# Reshaping a minibinder against a Bradyrhizobium DUF892 protein

The target is a DUF892 domain-containing protein from Bradyrhizobium, possibly a single domain of it. Its site is largely helical, with hydrophobic side chains interspersed among histidines and charged residues. A 77-residue minibinder meets it through three helices.

Target sequence: MKDMQAHLERLRNEAEECELISKLATNATKKALFAKLAEHHRALVKEVEGAVASCSPSPSDDRVASEREGSPDA

Starting binder: SPREIINLMIELVKFGEAEIVKEVIKILEDRLDILQSFKNLAKPSSREFIRKFDSAMRATNTIKTAAKILVFIAEHN

Predicted complex (target, then binder):
Amino acid sequence: MKDMQAHLERLRNEAEECELISKLATNATKKALFAKLAEHHRALVKEVEGAVASCSPSPSDDRVASEREGSPDA
Amino acid sequence: SPREIINLMIELVKFGEAEIVKEVIKILEDRLDILQSFKNLAKPSSREFIRKFDSAMRATNTIKTAAKILVFIAEHN
Repeated sequence: MKDMQAHLERLRNEAEECELISKLATNATKKALFAKLAEHHRALVKEVEGAVASCSPSPSDDRVASEREGSPDA
Repeated sequence: SPREIINLMIELVKFGEAEIVKEVIKILEDRLDILQSFKNLAKPSSREFIRKFDSAMRATNTIKTAAKILVFIAEHN
């Protein structure tokens, strides 16, 4: 689970990086290019977020302790 | 759309800005790596979910391949 959240955060950071590059660019073509890249990536991030939320909130690796019921919290 | 992104990269190479296209290649390579890793971890989740990753990776790879070709042309012409 931690690995999926780490990857999700990296995906979010990539979109923000592209957006920042677009904002800082003075070349209009570069600005538009990175804005489009960010747009594409943010749509994917939303899809991934939805899938992770519906997949399972399983903290399973150390389901040792009374795990079964602890999972609903997120 | 990938077409719009590719057209913008063509414009950049025409103006001698192939260095910017190299920036795009690095970002897309990192994006593909993240997507592949995520797809591997999420493989049993949902067929529709996996299909979306495949579509996203295909579109990303199309743009990256175009970017690599444009840089190659700029450096060898």

Nothing here is measured: both structures and outcomes are computed predictions. Each variant is made from and compared with the parent sequence, meaning the best design so far.

## 1. I5P, L12F and I34V

In binder helix 1, I5 rests against target L33, K36 and L37, and L12 against target T29. In helix 2, I34 touches target R10 and L11. Together, I5P, L12F and I34V leave a far weaker predicted binder, and the parent stays. No reliable pose emerges. Proline may disrupt helix 1, but the substitutions cannot be judged separately.

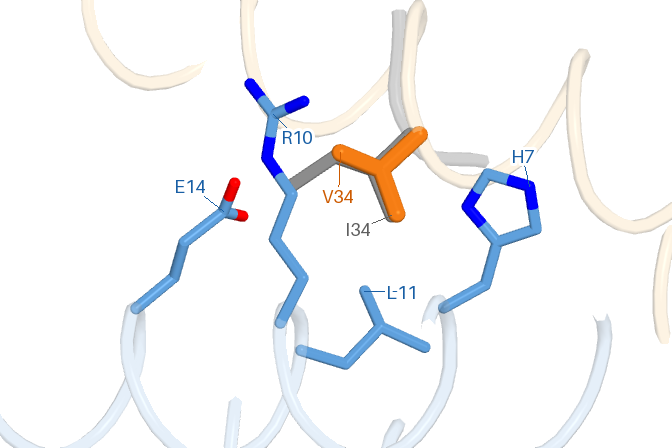
I34V beside target H7, R10, L11 and E14, with the old side chain gray, the new one orange and target residues blue. In every panel, a dashed line is a polar contact in that particular model; only those that persist from model to model count as bonds in the text.

## 2. E4W

E4W replaces a helix 1 glutamate that forms a salt bridge with target K36. Benchmarked against the parent, the variant ranks about equally for predicted binding and is not kept. Tryptophan finds no stable contact, suggesting that the bridge contributes little.

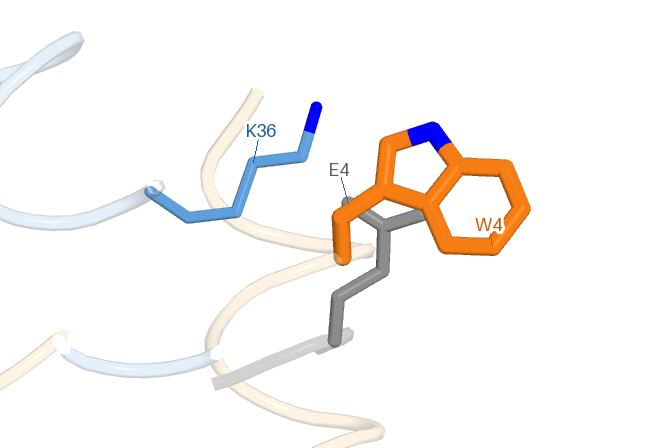
E4W beside target K36.

## 3. I34L

I34L moves the branch point of the helix 2 side chain touching target R10 and L11. With it in place, the target is predicted to be engaged about as well as by the parent, which stays. Leucine keeps both contacts and reaches target E14, so either shape appears to fit.

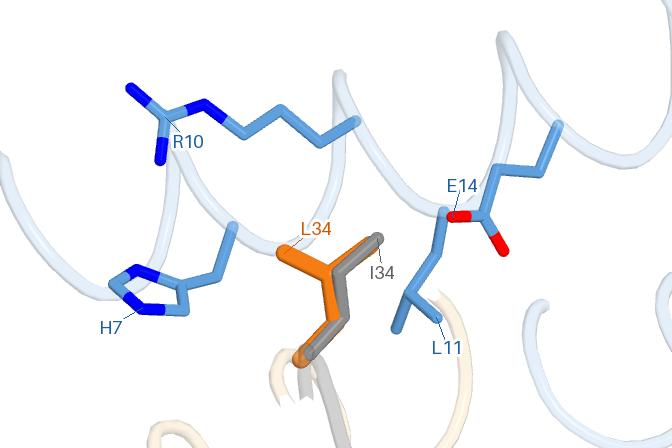
I34L with target H7, R10, L11 and E14.

## 4. E23K

E23K reverses a helix 2 charge that pairs with target K30. When it is introduced, modelled binding is essentially unchanged, and the parent stays. Lysine instead pairs with target E17 and touches target I21, while binder I20 gains target F34. One salt bridge probably stands in for the other.

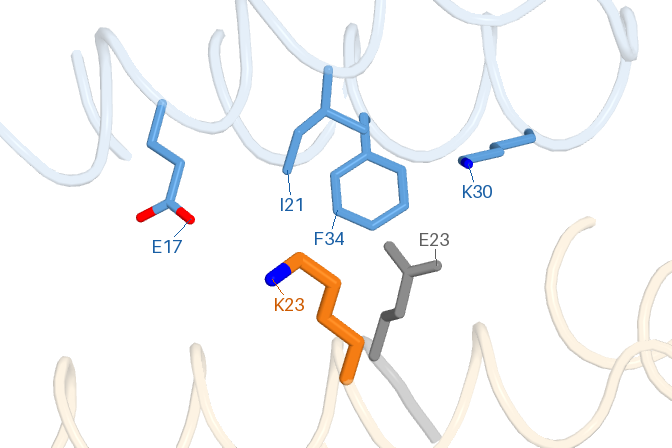
E23K with target E17, I21, K30 and F34.

## 5. E4Y, L8F and F53W

Binder E4 pairs with target K36, binder L8 lies against target T29, A32 and L33, and F53 in helix 3 touches target V48. The combination of E4Y, L8F and F53W seems to hurt predicted binding and is dropped. Y4 and F8 keep the same neighbours, although the salt bridge goes, while W53 has no steady partner. Tryptophan may be too bulky here, but its effect is not isolated.

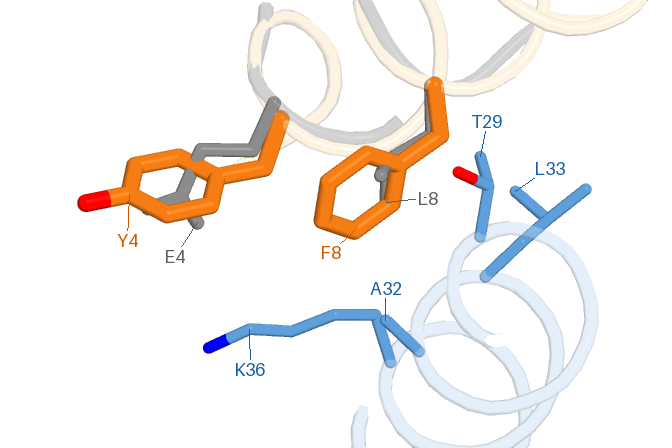
L8F and E4Y near target T29, A32, L33 and K36, with the old binder laid onto the new pose.

## 6. F49T

F49T removes a helix 3 ring that rests on target A51. The model says the interface holds about equally well, and the parent stays. Threonine still reaches that alanine, so the ring apparently adds little in this parent.

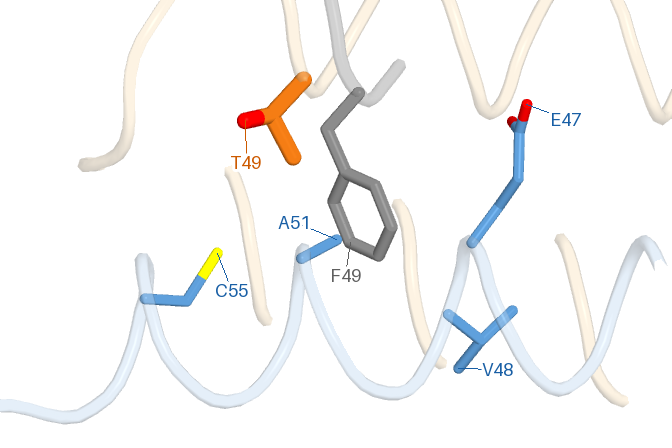
F49T with target E47, V48, A51 and C55.

## 7. R31A

R31A shortens a helix 2 arginine that hydrogen-bonds to the backbone of target L37 and to target H41, which it also lies against. The substitution leaves a weaker predicted binder and is dropped. Alanine makes no lasting contact, and the pose shifts. Binder L35, F38 and F49 gain contacts, but I5 and V24 lose target L33, and I20 loses target K30. The arginine likely helps position the binder.

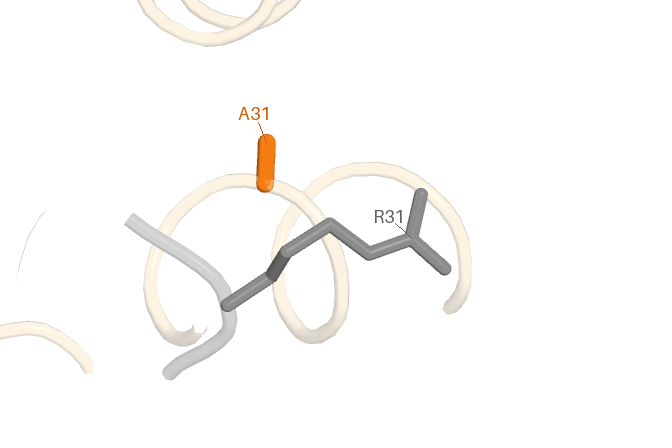
R31A, with the old binder laid onto the new pose and no target residue close enough to draw.

## 8. E23M

E23M removes the helix 2 charge paired with target K30. Against the parent, this variant ranks about equally for predicted binding and is not kept. Methionine only grazes target I21 and F34, while binder I20 gains target F34 and binder F49 gains target C55. This salt bridge, too, looks dispensable.

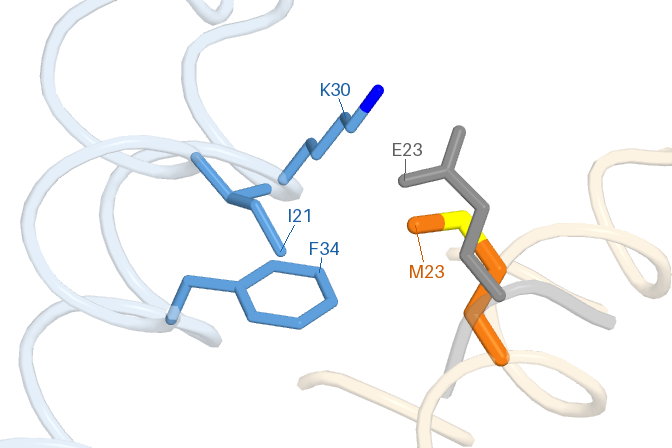
E23M with target I21, K30 and F34.

## 9. I20V

I20V trims a helix 2 side chain that touches target K30. With valine in place, predicted engagement is about as good as the parent's, so the parent stays. Valine touches target K30 and F34, and binder L12 also reaches that lysine. Extra contacts need not mean a better design.

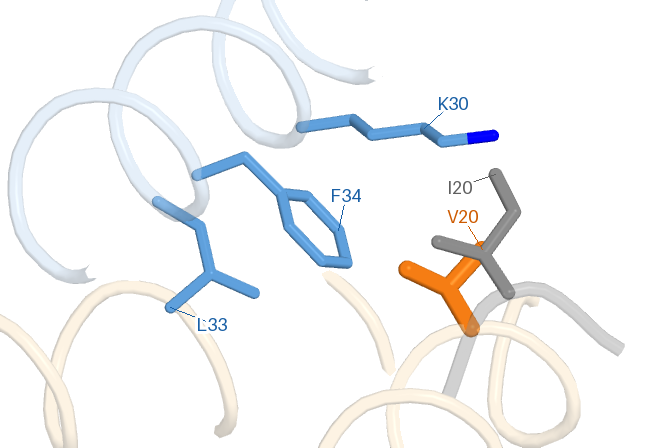
I20V with target K30, L33 and F34.

## 10. D30T

D30T replaces a helix 2 aspartate that pairs with target R10 but also sits against the like-charged target E14. When it is introduced, computed binding is essentially unchanged, and the parent stays. Threonine still touches the glutamate. Elsewhere, binder L35 and F49 gain contacts and S37 loses target H7. Removing an attraction and a repulsion together may roughly cancel out.

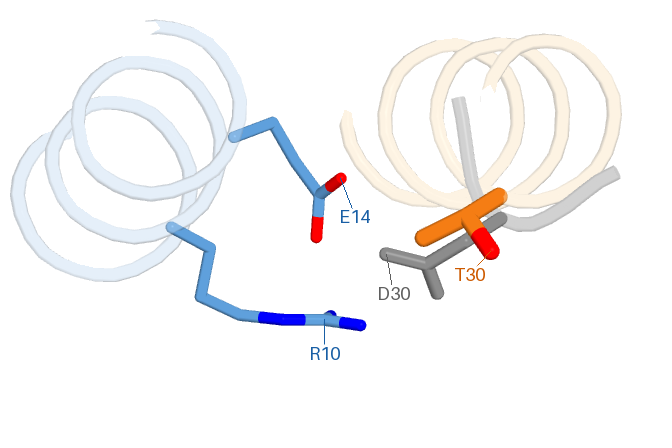
D30T with target R10 and E14.

## 11. L8N, E11Y and F49Y

Binder L8 touches target T29, A32 and L33, its helix 1 neighbour E11 grazes target T29, and binder F49 meets target A51. Combining L8N, E11Y and F49Y seems to do little to predicted binding, and the parent stays. N8 loses target A32, Y11 settles against target T29, and Y49 adds target C55. Small losses and gains may balance.

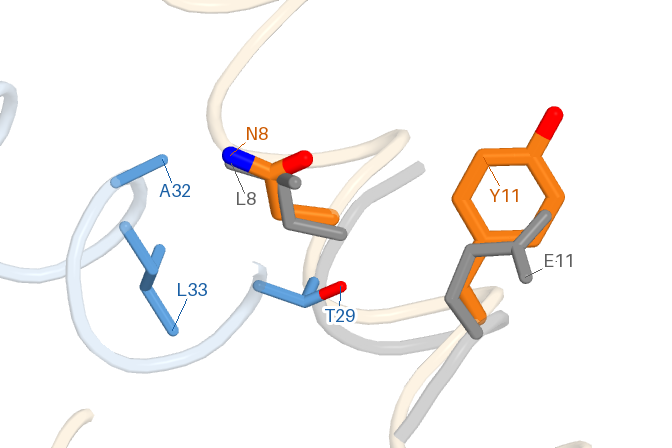
L8N and E11Y with target T29, A32 and L33.

## 12. F38M

F38M replaces a helix 2 ring surrounded by target M4, H7, L8, L11, V48 and V52. The model says it greatly strengthens the interface, and this variant becomes the parent sequence. Methionine keeps all those neighbours except target V52, and binder F49 now reaches target V52 and C55. A flexible, unbranched chain probably fits this mostly hydrophobic pocket better than a rigid ring, letting helix 3 settle alongside.

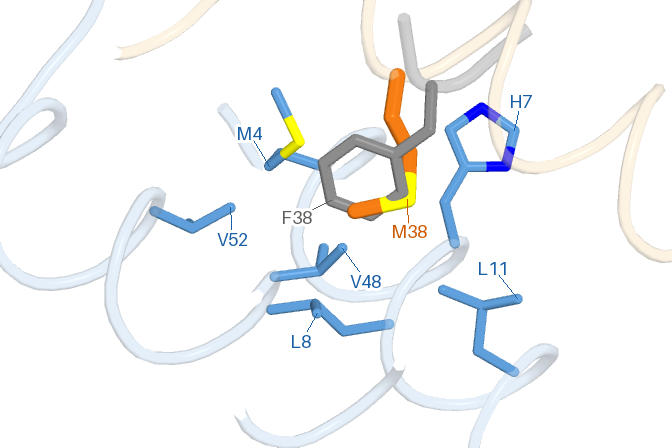
F38M among target M4, H7, L8, L11, V48 and V52.

## 13. F49L

F49L replaces the helix 3 ring now touching target A51, V52 and C55. It leaves a stronger predicted binder and joins F38M in the parent sequence. Leucine keeps the same contacts, while binder F53 gains target M4 and V52. The smaller side chain may give its neighbour room to pack.

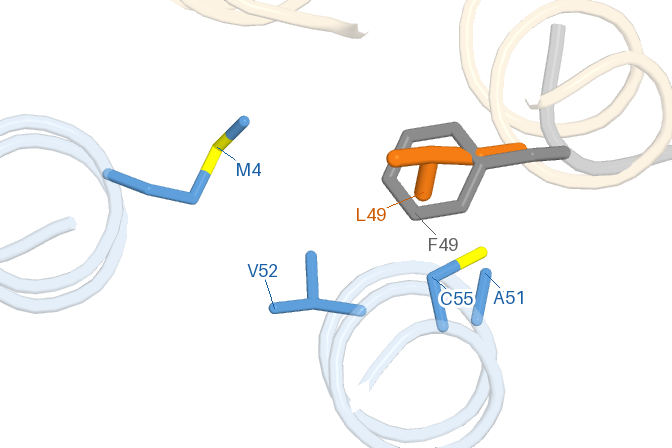
F49L with target M4, A51, V52 and C55.

## 14. E11P, V24M and L49Y

Binder E11 now hydrogen-bonds to target T29, V24 in helix 2 touches target L33, F34 and L37, and binder L49 covers target A51, V52 and C55. Benchmarked against the parent, the variant with E11P, V24M and L49Y ranks lower for predicted binding and is dropped. M24 and Y49 keep their partners, but P11 loses the hydrogen bond. Binder I5 loses target L33, and binder F53 loses target M4 and V52. Either the helical proline or the ring at 49 could contribute.

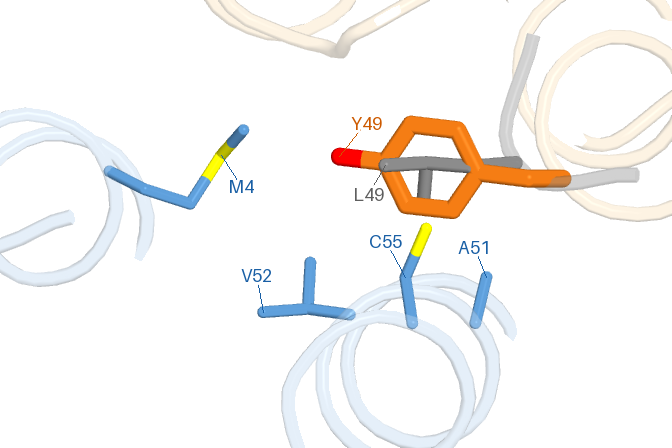
L49Y with target M4, A51, V52 and C55.

## 15. R31A

In the current parent, R31A removes hydrogen bonds to target H40 and H41 and packing against target H41 and L44. With it in place, the target is predicted to be engaged far worse, so the parent stays. Alanine has no steady partner and the binder adopts a different pose, again suggesting that arginine anchors this sequence.

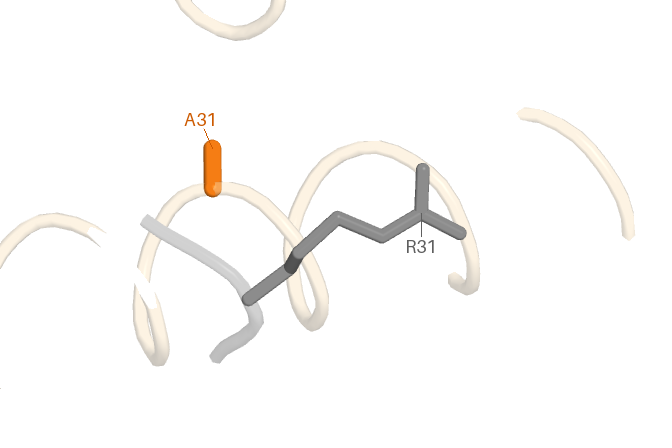
R31A, with the old binder overlaid on the new pose and no target residue near enough to show.

## 16. E17L, L49F and K52Y

Binder loop residue E17 grazes target N27. In helix 3, L49 touches target A51, V52 and C55, and K52 pairs with target E47 and touches target A51. When E17L, L49F and K52Y are introduced, predicted binding weakens, and the parent stays. Each new residue keeps the same neighbours, but Y52 cannot form the salt bridge, and binder F53 loses target V52. Undoing F49L probably explains at least part of the decline.

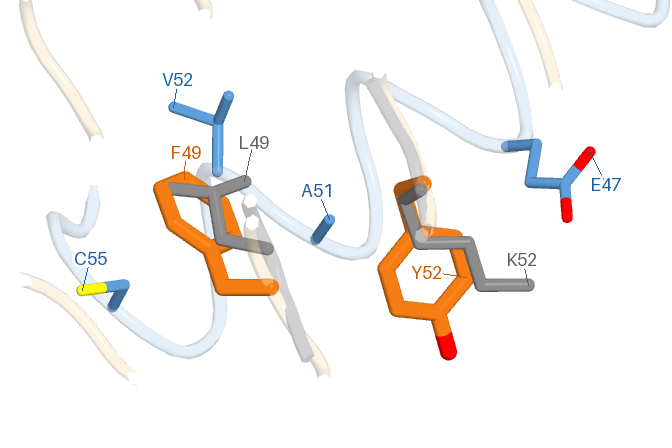
L49F and K52Y with target E47, A51, V52 and C55.

## 17. F15Q

F15Q replaces a helix 1 ring with no stable target contact. The change seems to do little to predicted binding and is not kept. Glutamine hydrogen-bonds to target N27 and T29, perhaps only repaying the cost of giving up its bonds to water.

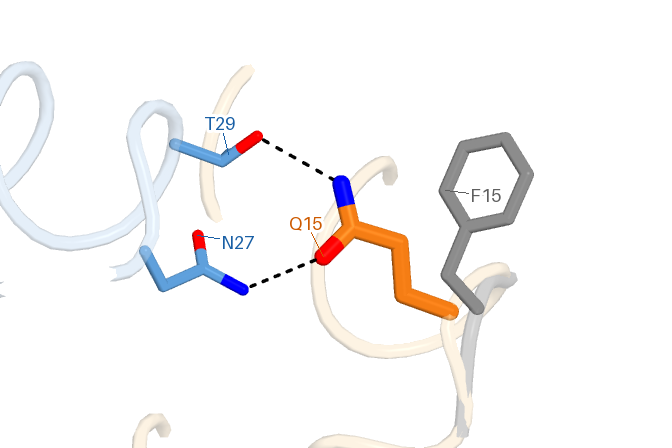
F15Q with target N27 and T29.

## 18. D30R, R31A and F53I

Binder D30 sits against the like-charged target E14, binder R31 hydrogen-bonds to target H40 and H41, and binder F53 touches target M4, V48 and V52. The model says D30R, R31A and F53I together strengthen the interface, and all are kept.

R30 forms a salt bridge with target E14, A31 only brushes target L11 and H41, and I53 retains just target V48. Binder T60 gains a hydrogen bond to target H40, and binder I20 reaches target F34. Binder E23, I34 and M38 lose target K30, E14 and L11, respectively. Turning repulsion into attraction may supply an anchor that makes R31 unnecessary, though no variant isolates D30R or F53I.

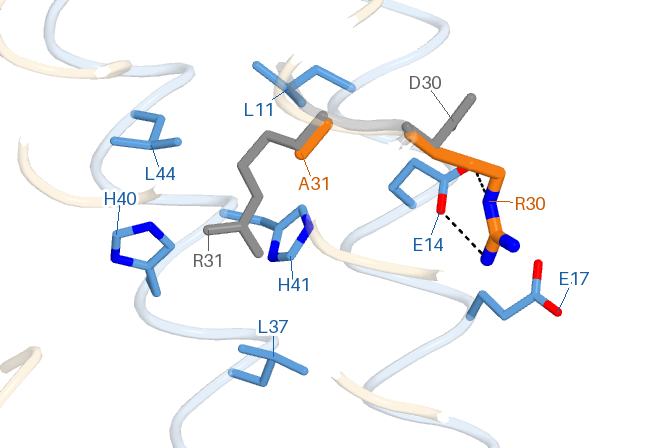
R31A and D30R with target L11, E14, E17, L37, H40, H41 and L44.

## The best design

Variant 18, carrying D30R, R31A, F38M, F49L and F53I, is best overall. It ranks far above the start for predicted binding, and its interface is modelled with confidence.

Final binder: SPREIINLMIELVKFGEAEIVKEVIKILERALDILQSMKNLAKPSSRELIRKIDSAMRATNTIKTAAKILVFIAEHN

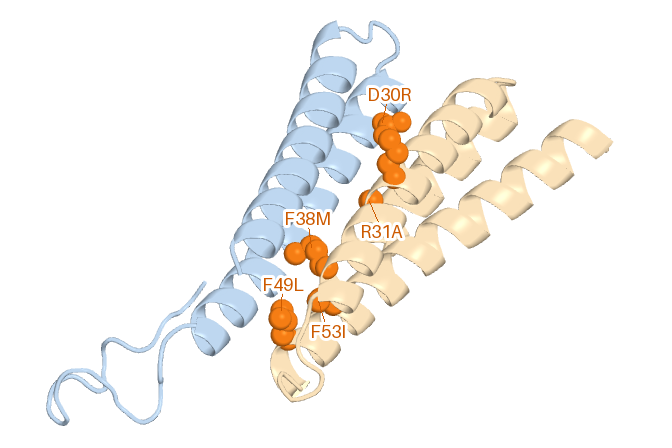
The final complex, with the target pale blue, the binder pale orange and side chains that differ from the start as orange spheres.

## What this target wants

The predictions favor moderately sized, non-aromatic hydrophobic side chains on the patch around target M4, V48 and V52. Methionine at binder position 38 has the strongest support, followed by leucine at 49. Isoleucine at 53 is supported only in combination. Binder I5, L8, M9, I20, V24 and I27 cover another hydrophobic patch around target L33, F34 and L37.

Between these patches, the predictions favor an arginine on helix 2, either at 31 facing target H40 and H41 or, alongside A31 and I53, at 30 facing target E14. Binder positions 4, 15, 20 and 23 tolerate the single substitutions tried. The predictions argue against removing R31 on its own, against phenylalanine at 38 and, once M38 is present, against a ring at 49. Prolines in helix 1 and tryptophan at 53 also look unfavorable, although they appear only in combinations.